The target is cytochrome b-c1 complex subunit 7 from Dikarya.

Target sequence: MSAPHFASFIIKRPWLYRVFEPISKWYTNAAGYRKLGLKADDLIPEESDIVLQALKRLPPKEAYDRIFRIRRAVQCSVSHQLLPREEQTKPEEDVEYLGPIIREIEAEAKERADLESLSIKKRH

Starting nanobody, numbered sequentially along the chain: QVQLQESGGGLVQAGGSLRLSCAASRSDFSILLANWYRQPPGMQRELVATIVGLTNTEYADSVKGRFTISRDRARNTVYLQMNSLKPEDTGVYYCNALSVNRGTRELFLYWGQGTQVTVSS

Predicted complex (target, then binder):
Amino acid sequence: MSAPHFASFIIKRPWLYRVFEPISKWYTNAAGYRKLGLKADDLIPEESDIVLQALKRLPPKEAYDRIFRIRRAVQCSVSHQLLPREEQTKPEEDVEYLGPIIREIEAEAKERADLESLSIKKRH
Amino acid sequence: QVQLQESGGGLVQAGGSLRLSCAASRSDFSILLANWYRQPPGMQRELVATIVGLTNTEYADSVKGRFTISRDRARNTVYLQMNSLKPEDTGVYYCNALSVNRGTRELFLYWGQGTQVTVSS
């Protein structure tokens, strides 16, 4: 493919940039990520040990589907396009699949910390 | 403002190694997925490696076993370790990342400006 890169074409034509810019920013609202085929929990970054533990508890199918959705969202973003409406995430499909596991692990960590605090106090 | 900055390119003999880096300028953005692409002379840009999160990786067949993508959670930096380099690996290497702003939950795709890799025979 010898044609100019699509982003380069848009830069040379500022009026086209304004048309595509709202699409890029639009998926930042509560429902915008759905038009890229994402679920709300897909936006949780892998930045803490608790999140990493939660991801390990996902059923294998859900783990693979999460990766697929994120990769698909990148493809849409690179092409500055949304998914066809029938492929966009529906509200009923946008289940909280990771948040509850994270909260469970946080509760476990708090319980362990409370018990350890009692043990340290008794040694004094 | 967020930018991605590639570094680590250069001239290397066939069989040599290079380590490319791609760093985000701001810490309030979190990387969901990052890619390395390359554009050989006179050819179109092609995907080389992908990382989702910290550990889920995928590679083009042409680099599998020779290249390793990784990222440093603490520094918002993505790496491409390139070993056993061949003249065919010559090109401009670009990184991109799908990122989320933690405060606004805004999603952005960011590109770096590219770094030249030249592998001489």

All structures and binding changes described here are computational predictions, not experimental observations.

## Mutant 1

Applied to the starting nanobody, Val52Thr + Arg102Lys + Leu109Asn is predicted to benefit binding. In CDR2, Thr52 stays against the target's Ile67 and Ile70 but no longer reaches Arg71. In CDR3, Lys102 preserves the salt bridge to target Glu47 and adds contact with Pro45, while Asn109 trades contact with Val78 for a hydrogen bond to Ser77. No single mutation can be credited, and all three are carried forward as the current lead.

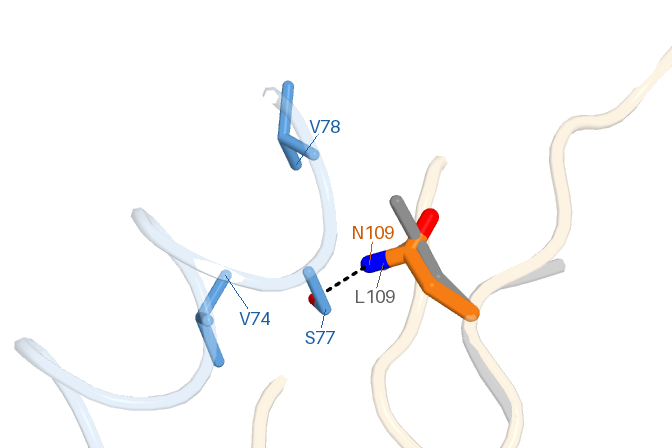
Leu109Asn near target Val74, Ser77 and Val78, with the old binder laid onto the new pose (old side chain gray, new orange, target residues blue). Here and below, any dashes link polar atoms that lie close in one sampled model; the discussion ignores those that don't recur across predictions.

## Mutant 2

Leu32Glu probably makes a far worse binder, according to the model. The CDR1 leucine rests against target Leu43, whereas the glutamate variant cannot be placed with confidence. A carboxylate is plausibly ill suited to a nonpolar contact near the target's acidic Asp42 and Glu46.

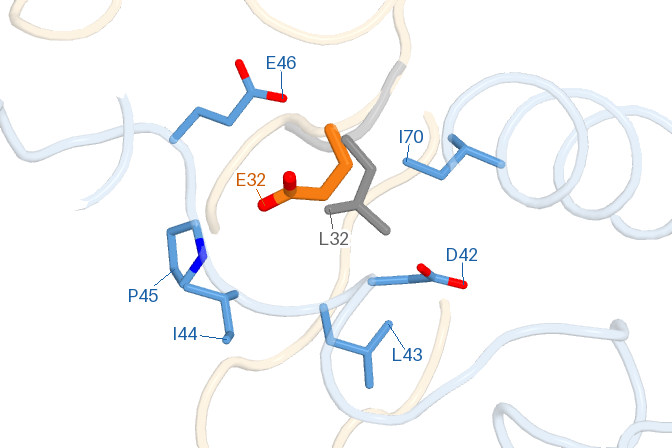
Leu32Glu laid onto the earlier design's pose, near target Asp42, Leu43, Pro45 and Glu46.

## Mutant 3

For Leu98Phe, predicted binding improves on the current lead. The CDR3 leucine touches target Ala73 and Val74; phenylalanine keeps both and extends to Leu36, Leu38 and Ser77. The ring appears to fill a largely hydrophobic space between target helices that leucine leaves partly empty. Binder Leu32 also gains contact with target Pro45, and binder Leu107 a backbone hydrogen bond to Thr28. This mutant becomes the current lead.

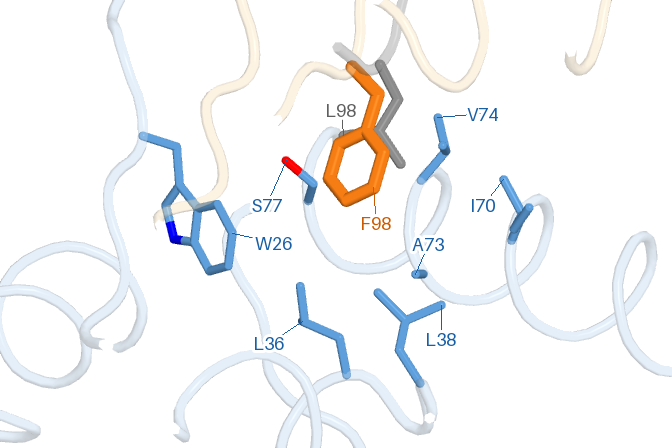
Leu98Phe among target Leu36, Leu38, Ala73, Val74 and Ser77.

## Mutant 4

After Phe98Tyr + Leu107Ala + Tyr110Ser, modelled binding falls sharply. Tyr98 retains only target Leu38 and Val74, perhaps because its hydroxyl is hard to accommodate. Ala107 loses target Tyr33 and the Thr28 hydrogen bond and merely grazes Leu43, which binder Leu32 also leaves. Position 110 makes no lasting contact in either form. Lost hydrophobic packing is the likely cause, although the mutations' shares cannot be separated.

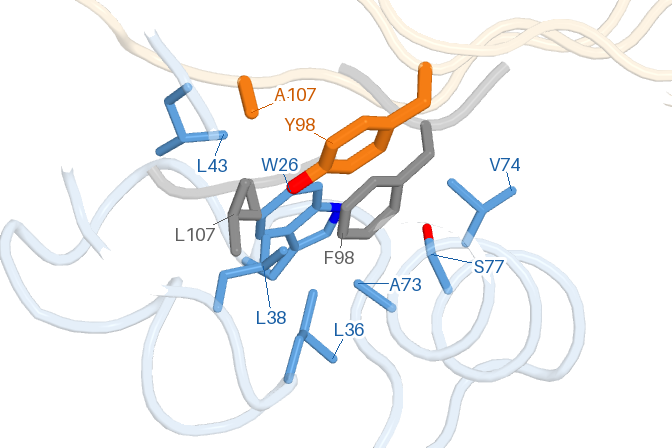
Phe98Tyr and Leu107Ala near target Leu36, Leu38, Leu43 and Val74.

## Mutant 5

Adding Leu107Phe to the current lead is expected to make binding much weaker. The ring keeps target Tyr33 and Leu43 and reaches Tyr27 and Leu36, but the Thr28 hydrogen bond disappears, the binder shifts, and its Phe98 loses Ala73 and Ser77. Extra bulk here seems to unseat neighbouring contacts. Together with the alanine variant, this suggests a site sized for leucine.

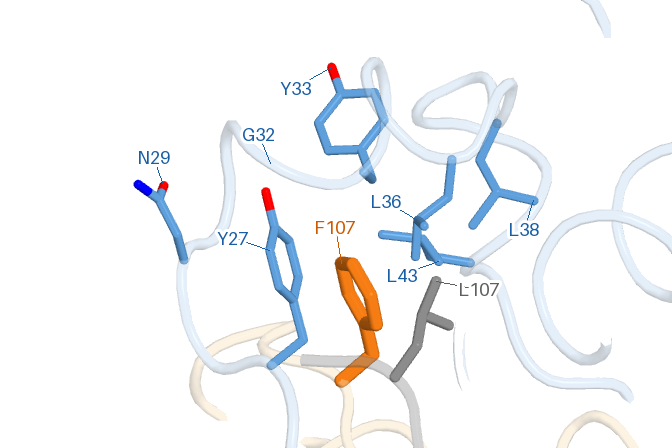
Leu107Phe near target Tyr27, Tyr33, Leu36 and Leu43.

## Mutant 6

The Thr52Val + Arg105Phe + Phe108Tyr variant is predicted to bind less well. Val52 regains target Arg71, Phe105 touches Leu43 as arginine did, and position 108 stays out of steady contact. These local changes explain little. Elsewhere, however, binder Leu32, Leu107 and Trp111 lose their links to target Pro45, Thr28 and Val78, respectively.

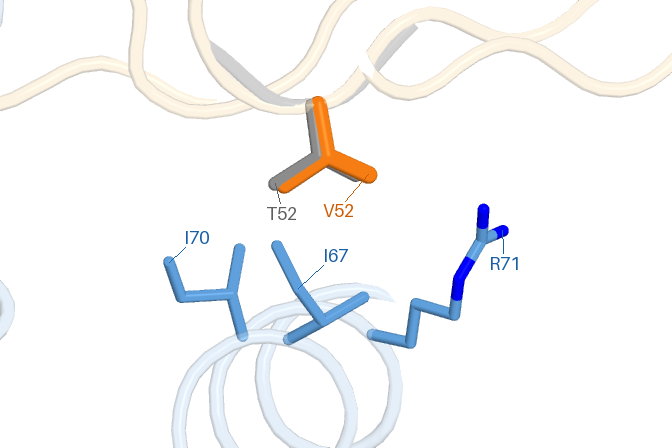
Thr52Val beside target Ile67, Ile70 and Arg71.

## Mutant 7

Ser30Arg + Asn56Ser + Arg105His is predicted to be detrimental to binding. In CDR1, Arg30 replaces a hydrogen bond to target Glu47 with a salt bridge. In CDR2, the shorter Ser56 still bonds to Arg71 but loses Ile67, and in CDR3, His105 lies against Ala30 instead of Leu43. New backbone hydrogen bonds form to target Ser24, Trp26 and Thr28, so the added polar contacts apparently do not offset the lost packing.

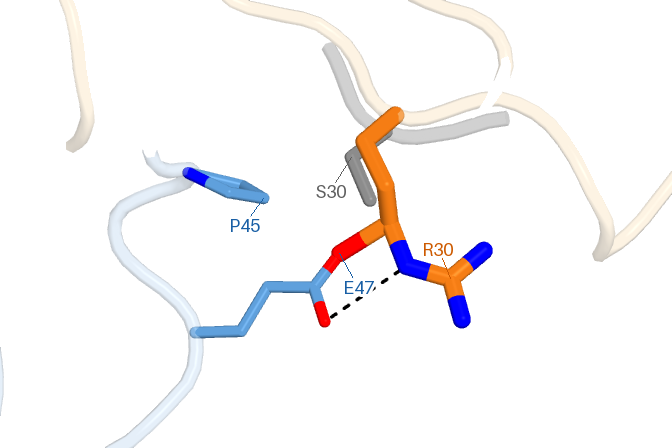
Ser30Arg beside target Pro45 and Glu47.

## Mutant 8

Glu58Asp + Phe98Leu + Asn109Asp is, by prediction, a far poorer binder. Asp58 in CDR2 keeps the salt bridge to target Arg71 but loses glutamate's packing against it. Leu98 touches only Val74, while Asp109 engages Ser77 just as asparagine does. Removing the ring probably contributes, given Mutant 3, and the shortened side chain or added charge may compound the loss.

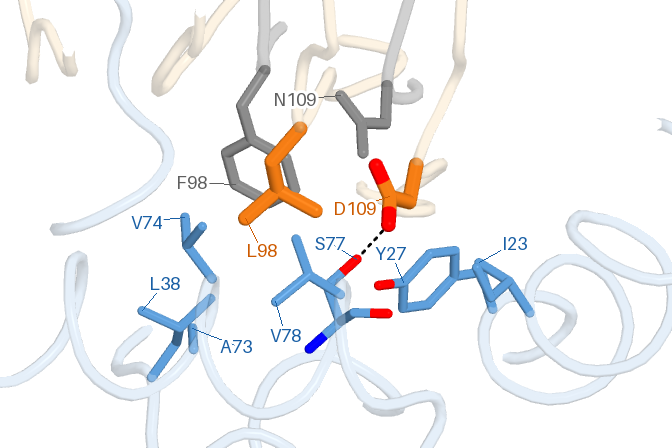
Phe98Leu and Asn109Asp near target Leu38, Ala73, Val74 and Ser77.

## Mutant 9

For Phe98Leu + Arg105Gly + Phe108Tyr, computed binding is weaker than that of the current lead. Leu98 gives up target Leu36, Leu38 and Ser77, Gly105 hardly reaches Leu43, and Tyr108 finds no stable partner. The binder also shifts. The result again fits a preference for phenylalanine at position 98, without isolating it.

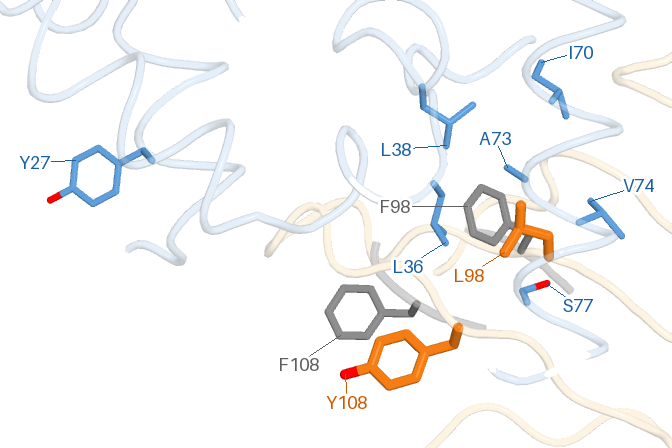
Phe98Leu and Phe108Tyr, shown with target Leu36, Leu38, Ala73, Val74 and Ser77.

## Mutant 10

With Leu33Ile + Lys102Arg + Glu106Asp, modelled binding drops steeply. Ile33 in CDR1 meets the same target residues as leucine: Ile70, Arg71 and Val74. Arg102 forms a salt bridge to Glu47 that lysine no longer makes in the current lead, and Asp106 only brushes Thr28 and Asn29. Binder Leu107 loses its Thr28 hydrogen bond, but the contacts do not account for so large a decline.

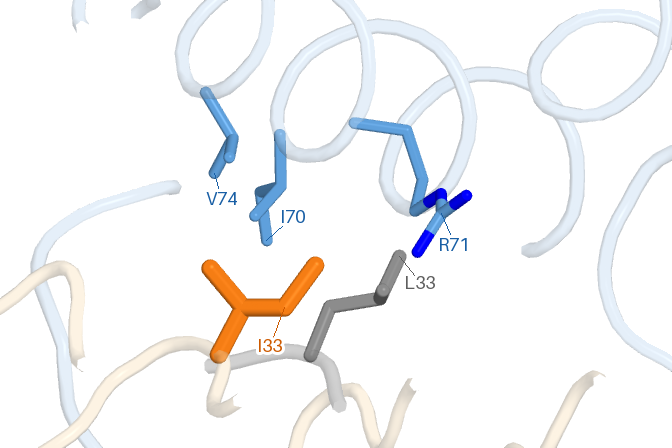
Leu33Ile beside target Ile70, Arg71 and Val74.

## Mutant 11

Introducing Leu33Gly + Gly53Asp + Lys102Arg is expected to leave binding about the same. Gly33 keeps only a faint contact with target Val74, while binder Thr52 now touches and hydrogen-bonds to Arg71. Asp53 in CDR2 meets Ile67 but sits near the like-charged Glu46, and Arg102 pairs with Glu47 and touches Pro45. Gains and losses may cancel, which hints that a large side chain at position 33 is dispensable. The current lead is retained.

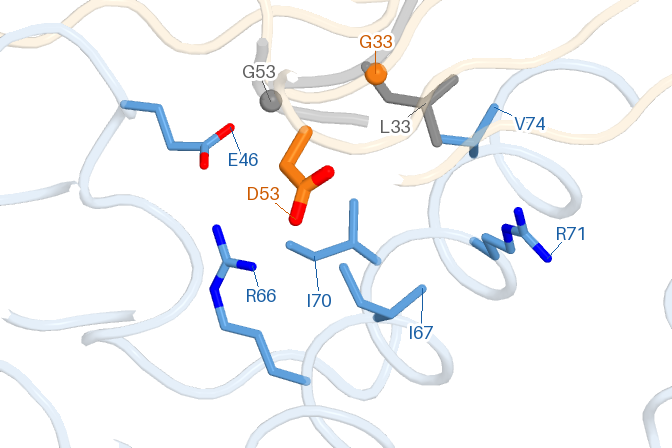
Leu33Gly and Gly53Asp near target Glu46, Ile67, Ile70, Arg71 and Val74.

## Mutant 12

The Gly53Tyr + Leu54Gln + Phe98Leu variant binds far worse in the model, which finds no reliable arrangement for the complex. In the current lead, Gly53 grazes target Glu46, and Leu54 lies against Glu46 and Leu52 while making a backbone hydrogen bond to Glu46. Altering this part of CDR2 while removing the Phe98 ring may weaken two anchors at once.

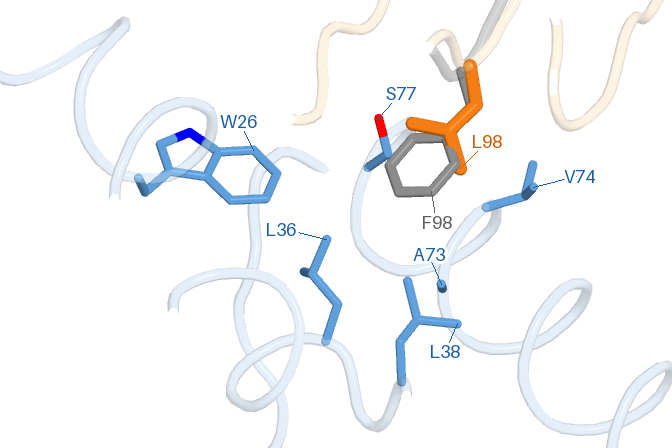
Phe98Leu, shown with target Leu36, Leu38, Ala73, Val74 and Ser77.

## Mutant 13

Applied to the current lead, Leu33Ala + Ser99Leu + Asn109Leu is predicted to benefit binding. Ala33 only skims target Ile70 and Val74, and binder Thr52 gains contact with Arg71, as it does with glycine at 33. A small residue may therefore give CDR2 room to settle. Leu109 exchanges the Ser77 hydrogen bond for renewed nonpolar contact with Val78, while position 99 makes no steady contact before or after. Credit cannot be apportioned, and all three mutations enter the current lead.

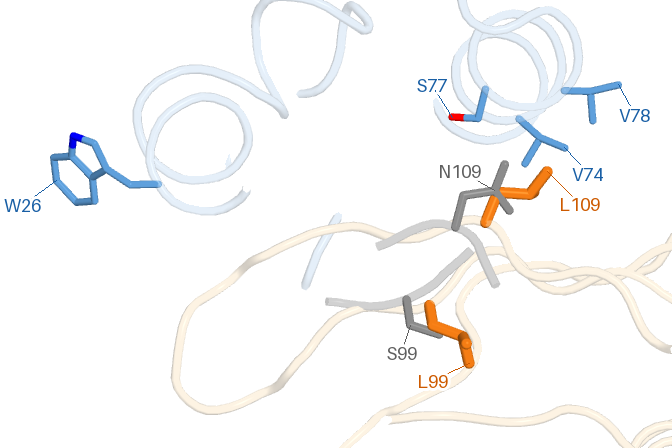
Asn109Leu and Ser99Leu, shown with target Trp26, Val74, Ser77 and Val78.

## Mutant 14

Ser30Val + Lys102Phe + Phe108Gly is predicted to give a much poorer binder. Val30 touches target Pro45 and Glu47 but cannot donate serine's hydrogen bond to Glu47. Phe102 spreads over Leu43, Ile44 and Pro45, where lysine had only glancing contact with Pro45 and Glu47, and Gly108 grazes Trp26. Binder Leu32 moves from target Leu43 to Ile70, suggesting that the new ring displaces an existing contact.

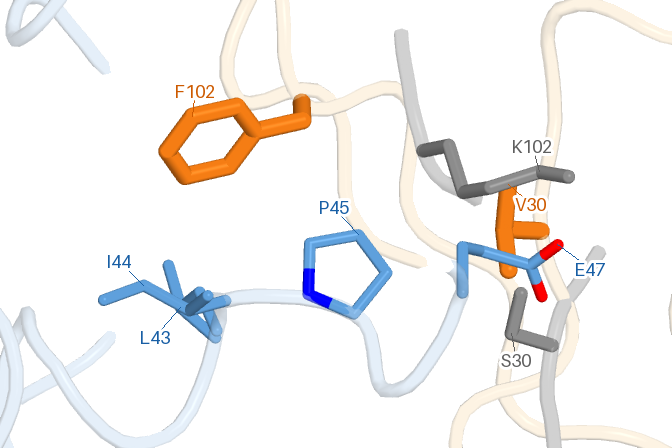
Ser30Val and Lys102Phe near target Leu43, Ile44, Pro45 and Glu47.

## Mutant 15

For Leu54Pro + Glu106Leu + Phe108Met, predicted binding is greatly weakened. Pro54 touches target Leu52 and Leu55 but loses the backbone hydrogen bond to Glu46, as expected of a residue with no amide hydrogen. Leu106 gives up Asn29, and Met108 has no steady partner. Binder Leu32 again leaves target Leu43 and Phe98 loses Leu36, so the disturbance appears to spread beyond the mutated sites.

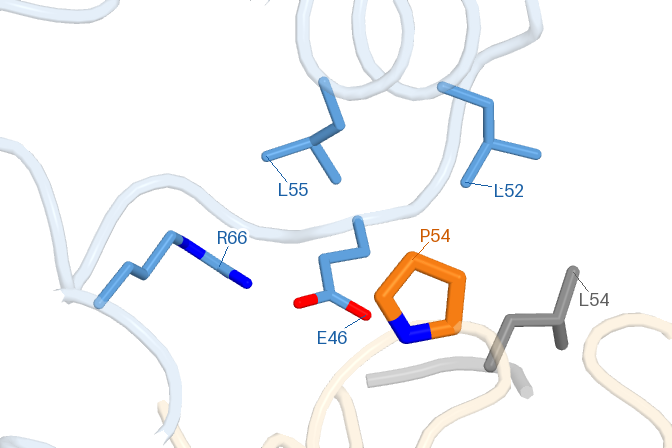
Leu54Pro near target Glu46, Leu52 and Leu55, with the old binder laid onto the new pose.

## Mutant 16

After Gly53Tyr + Leu54Lys + Val100Trp, modelled binding declines. Tyr53 hydrogen-bonds to the backbone of target Asp42 and contacts Glu46, Arg66, Ile67 and Ile70. Lys54 preserves the Glu46 backbone bond and the Leu52 contact, and Trp100 in CDR3 meets Leu43 as valine did. However, the binder's framework Arg73 loses its salt bridge to target Asp49, which may outweigh the added contacts.

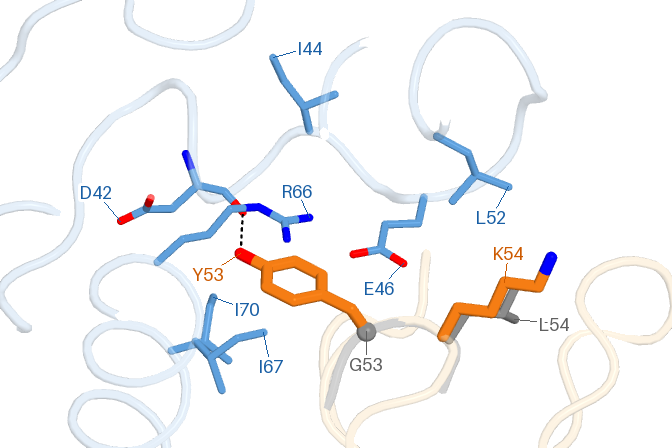
Gly53Tyr and Leu54Lys near target Asp42, Glu46, Leu52, Ile67 and Ile70, with the old binder laid onto the new pose.

## Mutant 17

Adding Thr50Gln + Glu106Lys + Leu109Trp is expected to weaken binding greatly. Position 50 makes no steady contact in either form, and Lys106 loses target Asn29. Trp109 adds Trp26 and Val74 to leucine's contacts with Ser77 and Val78, but the binder shifts: its Leu32, Phe98 and Leu107 lose target Leu43, Leu38 and Tyr33, respectively. The indole may be too large, although the charge reversal at 106 could also contribute.

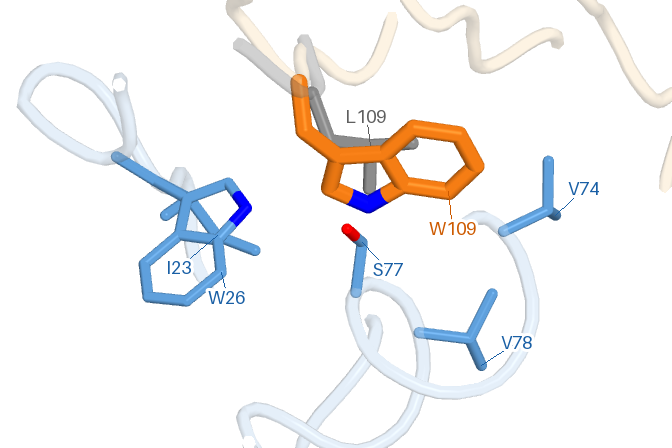
Leu109Trp near target Trp26, Val74, Ser77 and Val78, with the old binder laid onto the new pose.

## The final design

Mutant 13 is the best design overall, with a confidently modelled interface and predicted binding far better than that of the starting nanobody. It carries Leu33Ala + Val52Thr + Leu98Phe + Ser99Leu + Arg102Lys, with position 109 back at leucine.

Final sequence: QVQLQESGGGLVQAGGSLRLSCAASRSDFSILAANWYRQPPGMQRELVATITGLTNTEYADSVKGRFTISRDRARNTVYLQMNSLKPEDTGVYYCNAFLVNKGTRELFLYWGQGTQVTVSS

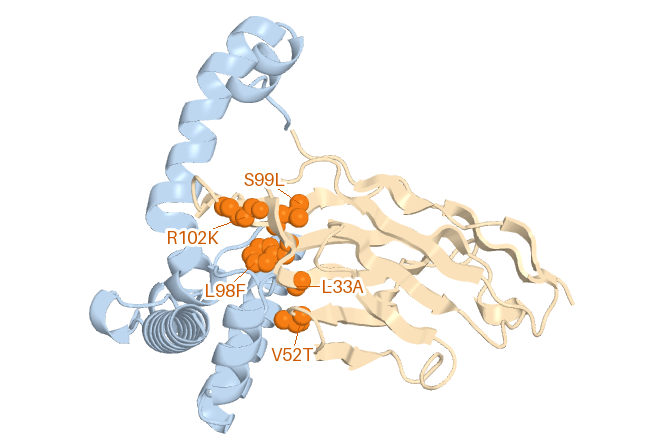
The final complex, with the target pale blue, the binder pale orange and side chains that differ from the start as orange spheres.

## What the target wants from a binder

The predictions favor closely fitted hydrophobic side chains. Single mutations give the clearest evidence: phenylalanine at binder position 98, between target Leu36, Leu38, Ala73 and Val74; leucine at 107, against Tyr33 and Leu43; and leucine at 32, against Leu43. Binder Val100 also covers Leu43, while Leu109 and Trp111 cover Val78. Combined mutations suggest that position 33 can be small and that 109 also accepts asparagine.

The favored design adds polar partners for the target's charges. Binder Thr52, Asn56 and Glu58 engage target Arg71, while Ser30, the backbone of Leu54, and Arg73 engage Glu47, Glu46 and Asp49, respectively.

The predictions disfavor an acid at 32 and an aromatic ring at 107. Less certainly, they disfavor tyrosine at 53 or 98, proline at 54, phenylalanine at 102, alanine at 107 and tryptophan at 109. Added bulk is favored where it appears to fill free space, and disfavored where it costs established contacts.